# Designing a minibinder for a Timema dynein protein

The target was a dynein heavy chain linker domain-containing protein from Timema.

Target sequence, possibly a single domain: MADMLLPYKKLYENASEFMTKHEMWMSSQVGSFDPEAIDTDVATYFRTIYKLEKTFSDLPAVKQLSGTIRLKIEAFREHMPIVQTLGNPGMKDRHWERVSEIVGFPIKAGPDLTLAKSKEEVQDVMTEEKEDTSWRMMVMN

Starting minibinder: SRRRRRRIRRLLRKVIPQLQPAIRRLRRLIRRFEDDDDDDDDDEEDLRQVARAVKTVEKLLKIVNRLRARLARLRQ

Folding the sequences together gives this model.
């Protein structure tokens, strides 16, 4: 009987923990955290949330929450390597200035880059189309 | 509809695997600058290769983001 509630408890614990850490990571400078430690945490959240999404496939509201969190995890995992690459200190401001000229739009990168700022820079660089798309896409990117 | 969602998921499965190789190439190109001792030149060809790699990652991310947004809208 109590074990019937464990999946719901796991869902809220993992979703809450990921969202809290995600906010913390998004506000941190790229060089201030250990990428392997972050990826380990995120991989654990991903496995747990994915399994819970399958468990609750017959409960639409619960399935939607776990699916939303899984999508956020997936987007975060795809963005992290790009952010780390753009934050490489070997590329100086003069290098990014020249690259910006070649691609035709400004790119601001460097050691002071935060994950949130990098996500905004990549979003601005990668699409000029304002989004009429949902705010969910902005958050994930 | 169900058919449209299936098609979008199929496209995502083809595009997402291209992201990692594109990111790895960008990383390799940027790593060439790690050993720069100021006086070493800013090799224009290296910077053009970085620019091309950025555009490739940009295109792939744009496609993935648009497909995911459409998929989320269709599931909601």
């Amino acid at each position: 009987m109590a074990d019937m509630l464990l999946p719901y408890k796991k869902l809220y614990e993992n979703a809450s923990e990921f969202m809290t850490k995600h906010e913390m990571w998004m506000s941190s400078q790229v060089g201030s955290f250990d990428p392997e430690a972050i990826d380990t945490d995120v991989a654990t959240y991903f496995r747990t949330i994915y399994k819970l999404e399958k468990t609750f496939s017959d409960l639409p509201a619960v399935k939607q929450l776990s699916g939303t969190i899984r999508l956020k995890i997936e987007a975060f995992r795809e963005h992290m390597p790009i952010v780390q690459t753009l934050g490489n200190p070997g590329m100086k401001d003069r290098h990014w200035e020249r690259v910006s000229e070649i691609v035709g739009f400004p790119i601001k990168a460097g050691p002071d880059l935060t994950l949130a700022k990098s996500k905004e820079e990549v979003q601005d660089v990668m699409t000029e189309e304002k989004e009429d798309t949902s705010w969910r896409m902005m958050v994930m990117n | 509809s169900r058919r449209r969602r299936r098609r979008i998921r199929r496209l995502l499965r083809k595009v997402i695997p291209q992201l990692q190789p594109a990111i790895r190439r960008l990383r390799r190109l940027i790593r060439r600058f790690e050993d720069d001792d100021d006086d070493d030149d800013d090799d224009e060809e290296d910077l053009r290769q970085v620019a091309r790699a950025v555009k490739t990652v940009e295109k792939l991310l744009k496609i993935v983001n648009r497909l995911r947004a459409r998929l989320a809208r269709l599931r909601q």

All structures and binding effects described here were predicted by computation, not measured in experiments.

## The first helix and the acidic loop

The first variant made the changes F33D+D36K. In the starting binder, F33 lay against target G90, M91 and H95, while D36, in the loop, had no stable partner. The variant was predicted to bind far more weakly and could not be placed reliably on the target. Putting a charge where an aromatic ring had covered a methionine was the likelier cause, though neither change was tested alone.

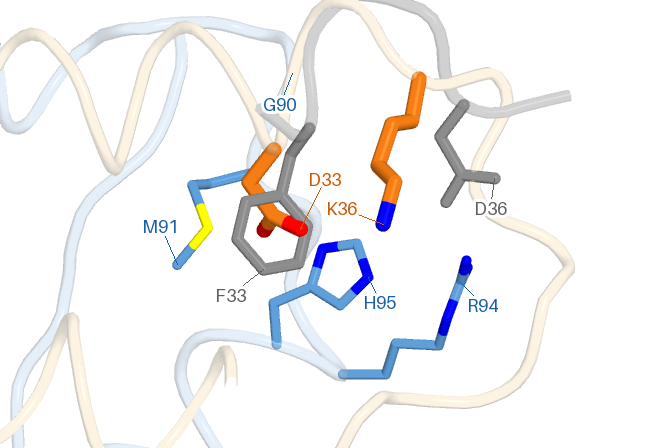
F33D+D36K overlaid on the earlier pose near target G90, M91, R94 and H95, with old side chains gray, new ones orange and target residues blue. Throughout, dashed lines are the polar contacts of just the one model drawn; the description keeps to bonds found in a majority of the models.

Next came I16R+I23V. Binder I16 only grazed target E78, and I23 rested on target P81 and I82. Predicted to bind more tightly than the start, this variant became the current lead. R16 formed a salt bridge with E78, while the smaller V23 kept both partners. The new charge pair plausibly supplied the gain, although the valine may have contributed.

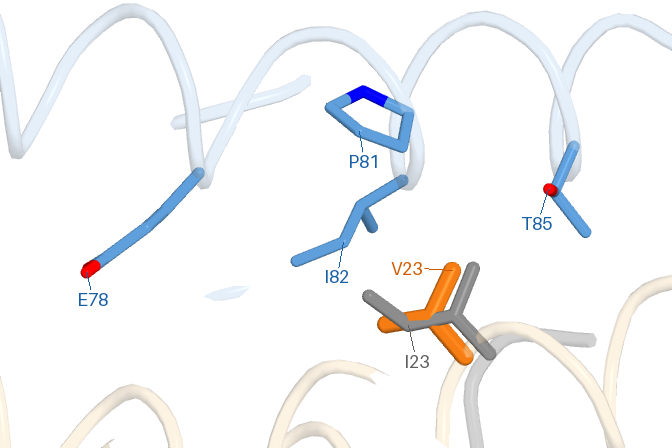
I23V with target E78, P81, I82 and T85.

L26E+F33L altered the binder's leucine against target T85 and its ring against target G90, M91 and H95. The pair was predicted to bind much more weakly than the current lead, and no dependable complex emerged. Partly burying a glutamate may have been costly, and leucine may have been a poor substitute for the broad, flat ring.

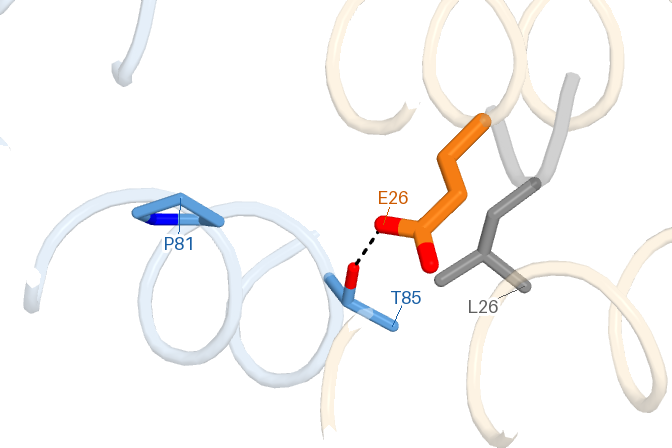
L26E beside target P81 and T85.

D39L+R70Y changed one binder residue in the loop and one in the second helix, neither in lasting contact with the target. This variant was predicted to bind far more weakly, with no trustworthy placement. The contacts offered no explanation.

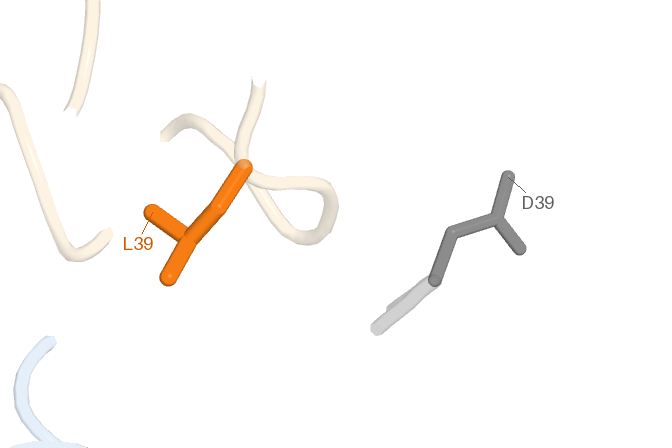
D39L overlaid on the earlier pose, with no target residue near enough to draw.

In I30W+R68H, both original residues had several partners. Binder I30 nestled among target T85, N88, M91 and W96, while R68 lay along target L71, E74 and A75 and paired with E78. The result was predicted to bind much more weakly, and its position on the target was uncertain. Tryptophan may have been too bulky, and the shorter, mostly neutral histidine probably could not replace the salt bridge.

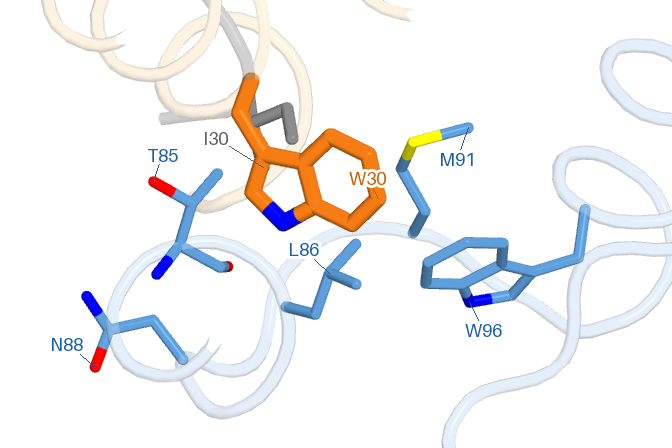
I30W among target T85, L86, N88, M91 and W96.

R16N+L19N replaced two binder residues that met target E78, R16 through a salt bridge and L19 through packing. With both asparagines, the design was predicted to bind far more weakly and had no convincing bound arrangement. Short, neutral amides probably supplied neither the charge nor the packing surface, and asparagine also tends to destabilize helices.

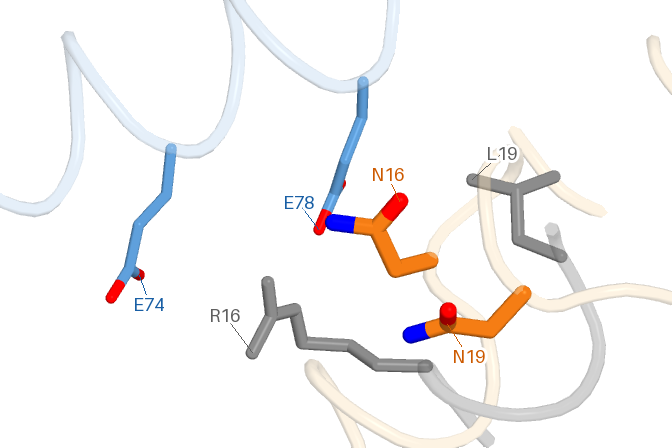
R16N+L19N overlaid on the earlier pose beside target E74 and E78.

D37E+D42N lay within the binder's loop. D37 had no regular partner, whereas D42 made a salt bridge with target R94 and a hydrogen bond to target H95. The variant was predicted to bind about as tightly as the current lead, which stayed in place. Neither new residue engaged the target consistently, but binder L47 picked up target M91 and V99, and binder V15 met target V139. Either the loop's polar contacts were worth little or this packing compensated.

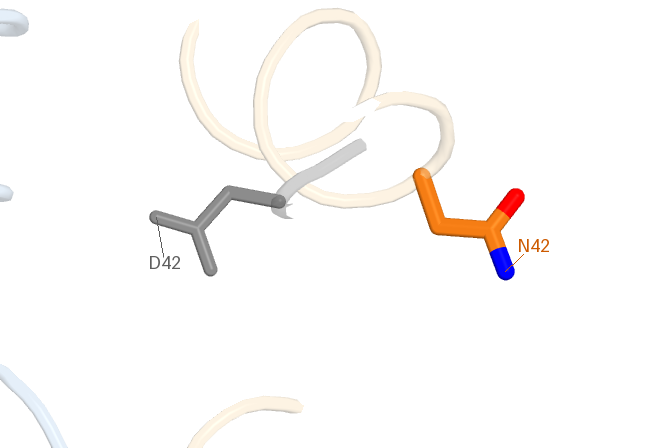
D42N with the old binder overlaid on the new pose and no target residue within drawing range.

## The second helix and the loop's flanks

E58F+L61Y put aromatic rings midway along the second helix, where E58 had touched target F105 and V125, and L61 had touched target I82 and V122. This variant was predicted to bind more tightly and became the current lead. F58 settled against target L86, F105, E121 and V122. Y61 kept the leucine's partners, added target E78 and H79, and hydrogen-bonded to H79. The rings probably filled this largely hydrophobic surface better, though their separate contributions were unknown.

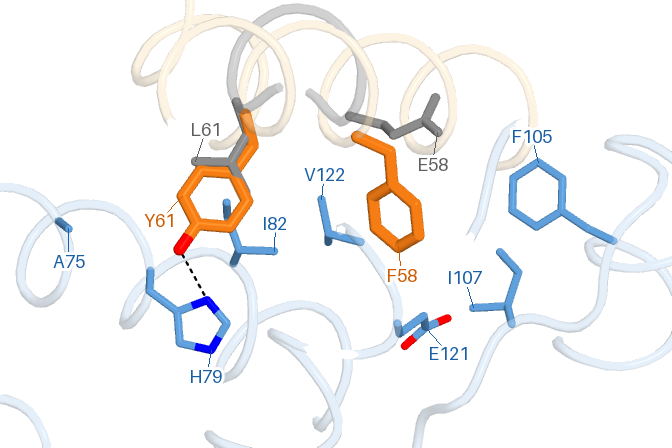
E58F+L61Y among target H79, I82, F105, I107, E121 and V122.

R16K+K62Y followed. Binder R16 paired with target E78, while K62 paired with target E129 and hydrogen-bonded to the backbone of target V125. Predicted binding was essentially unchanged, and the changes were not kept. K16 preserved the salt bridge, suggesting that either positive residue could serve. Y62 leaned on target Q123, M126 and W135 and hydrogen-bonded to T127, as binder K55 took over the pairing with E129.

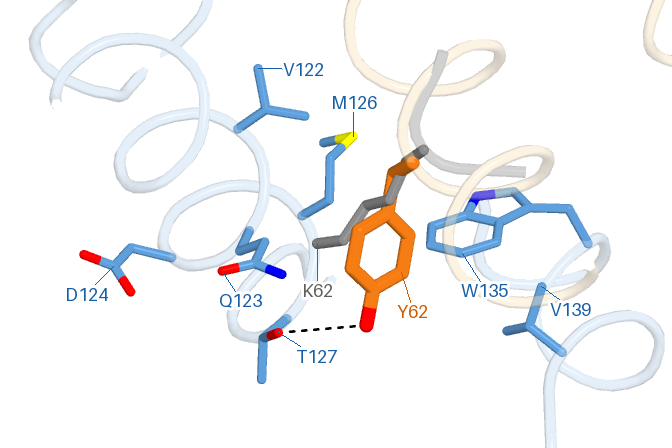
K62Y near target Q123, M126, T127 and W135.

E34Y+E44D changed residues on either side of the binder's loop. E34 had hydrogen-bonded to target N88, and E44 had formed a salt bridge with target R98. The variant was predicted to bind more weakly. D44 retained its bridge, but Y34 lay against target G90 without the hydrogen bond, and binder D42 lost its polar contacts. Since D42N had been tolerated, losing the bond to N88 seemed the better explanation.

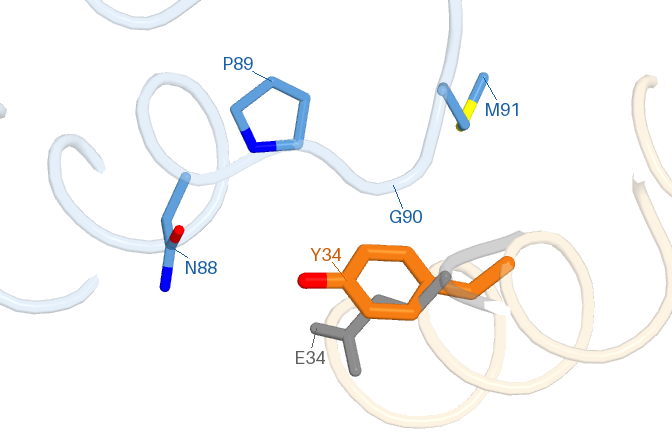
E34Y beside target N88, P89, G90 and M91.

K62R+R75S replaced the binder lysine that held target V125 and E129, along with an arginine close to the like charge of target R70. It was predicted to bind about as tightly as the current lead and was set aside. R62 rested on target M126, and S75 found no lasting partner. Removing the repulsion apparently gained little, unless the lysine's lost contacts offset it.

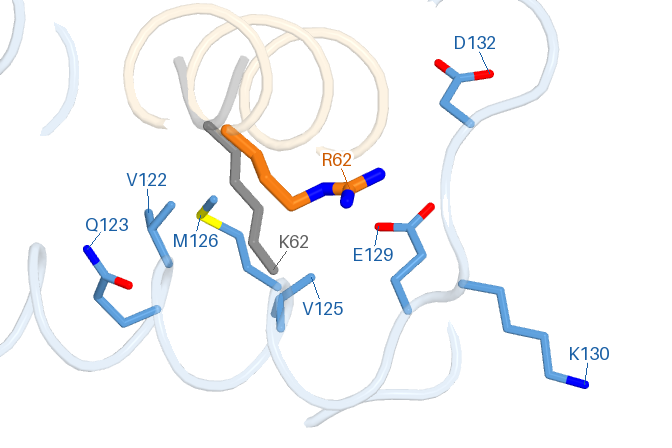
K62R near target V125, M126 and E129.

## Contacts along both helices

R27Q+R75M removed two binder arginines, one just brushing target T85 and the other near target R70. The new design was predicted to bind more tightly and took over as the current lead. Q27 packed against T85 and hydrogen-bonded to it, while M75 covered target G67, where the lack of a side chain leaves room. Serine at 75 had also removed the charge without a net gain, so one or both new contacts probably mattered.

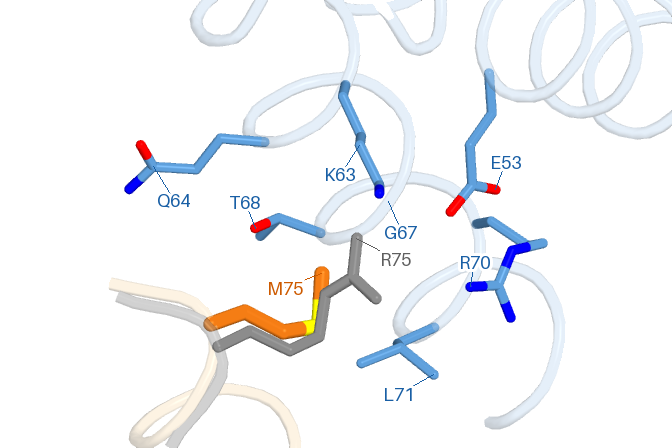
R75M near target Q64, G67, T68, R70 and L71.

V15A+R48Q shortened a binder valine that skimmed target V139 and neutralized an arginine beside target R98. Predicted binding hardly moved, so the current lead remained. A15 still skimmed V139, and Q48 met target I102. As at position 75, the neighboring positive charges may have cost little, since water can screen them.

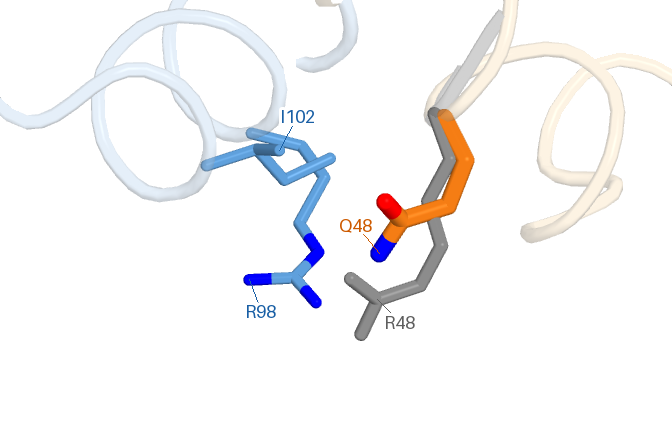
R48Q beside target R98 and I102.

I30R+L60Y changed the binder isoleucine among target T85, N88, M91 and W96, and a leucine lying on target M138. This combination was predicted to bind more weakly. R30 gained a hydrogen bond to N88 but lost W96, and Y60 made no consistent contact. The new bond probably could not repay the loss of hydrophobic packing at one or both sites.

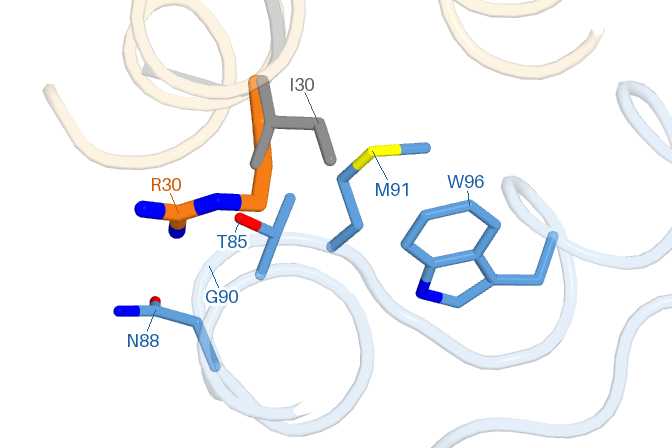
I30R among target T85, N88, G90, M91 and W96.

L11N+L47R exchanged two binder leucines, L11 against target V139 and L47 against target H95 and R98. The variant was predicted to bind far more weakly, and no reliable complex was obtained. Both changes removed nonpolar surface, and arginine may also have been repelled by R98 in a tighter spot than position 48 occupied.

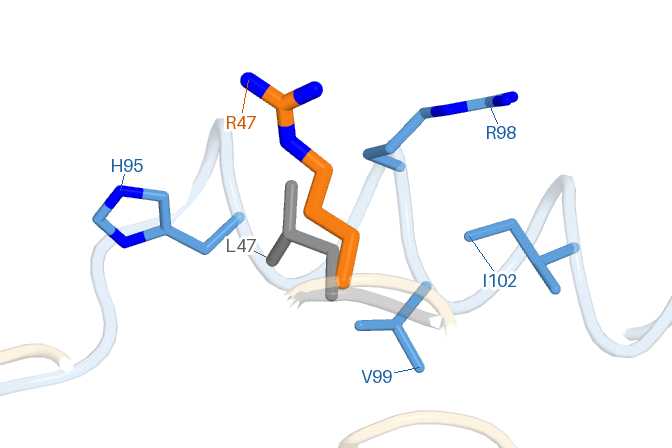
L47R overlaid on the earlier pose near target H95, R98, V99 and I102.

I30P+L47F returned to binder I30, in its hollow between target T85 and W96, and L47, against target H95 and R98. Together the changes gave a design predicted to bind more weakly. F47 kept the leucine's partners, but P30 touched only target N88 and M91, and binder E34 and D42 lost their polar bonds. Proline probably underfilled the hollow and may have distorted the end of the first helix.

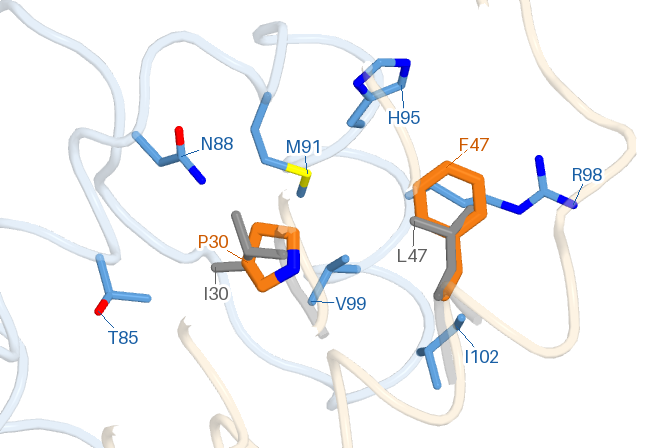
I30P+L47F with target T85, N88, M91, H95 and R98.

K14I+K62R replaced two binder lysines. K14 scarcely reached target V139, while K62 now lay against target Q123 and M126 and bonded to the backbone of Q123. The variant was predicted to bind about as tightly as the current lead and was not adopted. I14 had no stable contact, and R62 bonded to the backbone of M126 and paired with target E131, apparently an even trade.

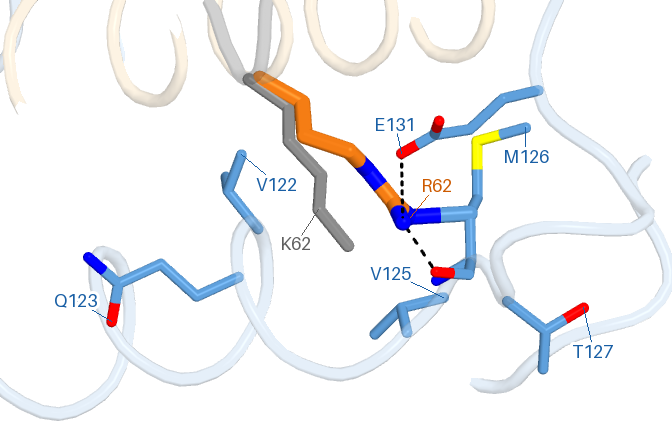
K62R near target Q123, M126, T127 and E131.

## The interface as a whole

The best design carried I16R+I23V+R27Q+E58F+L61Y+R75M. It was predicted to bind far more tightly than the start, through a confidently modelled interface.

Final sequence: SRRRRRRIRRLLRKVRPQLQPAVRRLQRLIRRFEDDDDDDDDDEEDLRQVARAVKTVFKLYKIVNRLRARLARLMQ

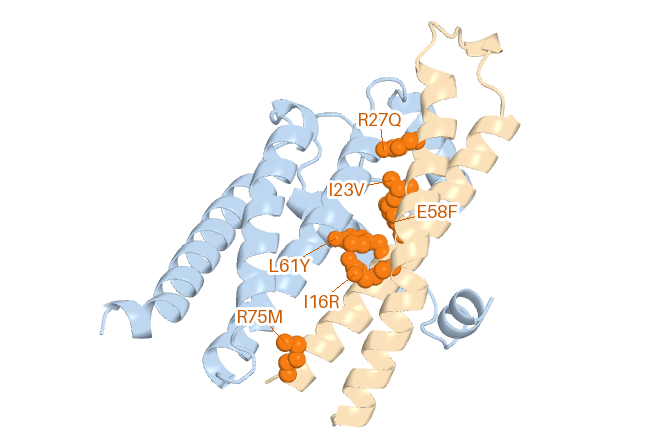
The final complex, with the target pale blue, the binder pale orange and side chains that differ from the start as orange spheres.

The predictions favored hydrophobic packing from both binder helices. On the first, that meant V23 against target P81 and I82, L26 on target T85, a branched, nonpolar I30 reaching target W96, and aromatic F33 over target M91 and H95. On the second, it meant L47 against target H95 and R98, with aromatic F58 and Y61 on the surface around target I82, F105 and V122.

Around this core, they favored positive residues at binder positions 16 and 68 facing target E78, hydrogen bonds from Q27 and E34 to target T85 and N88, and methionine at 75 over target G67. Binder positions 42, 48 and 62 tolerated the substitutions tried.

Because every variant paired two changes, these preferences remained inferences. With that caution, the predictions argued against putting charges at binder positions 26, 30, 33 or 47, placing tryptophan or proline at 30, and replacing the leucines at 11 and 19 with short polar side chains.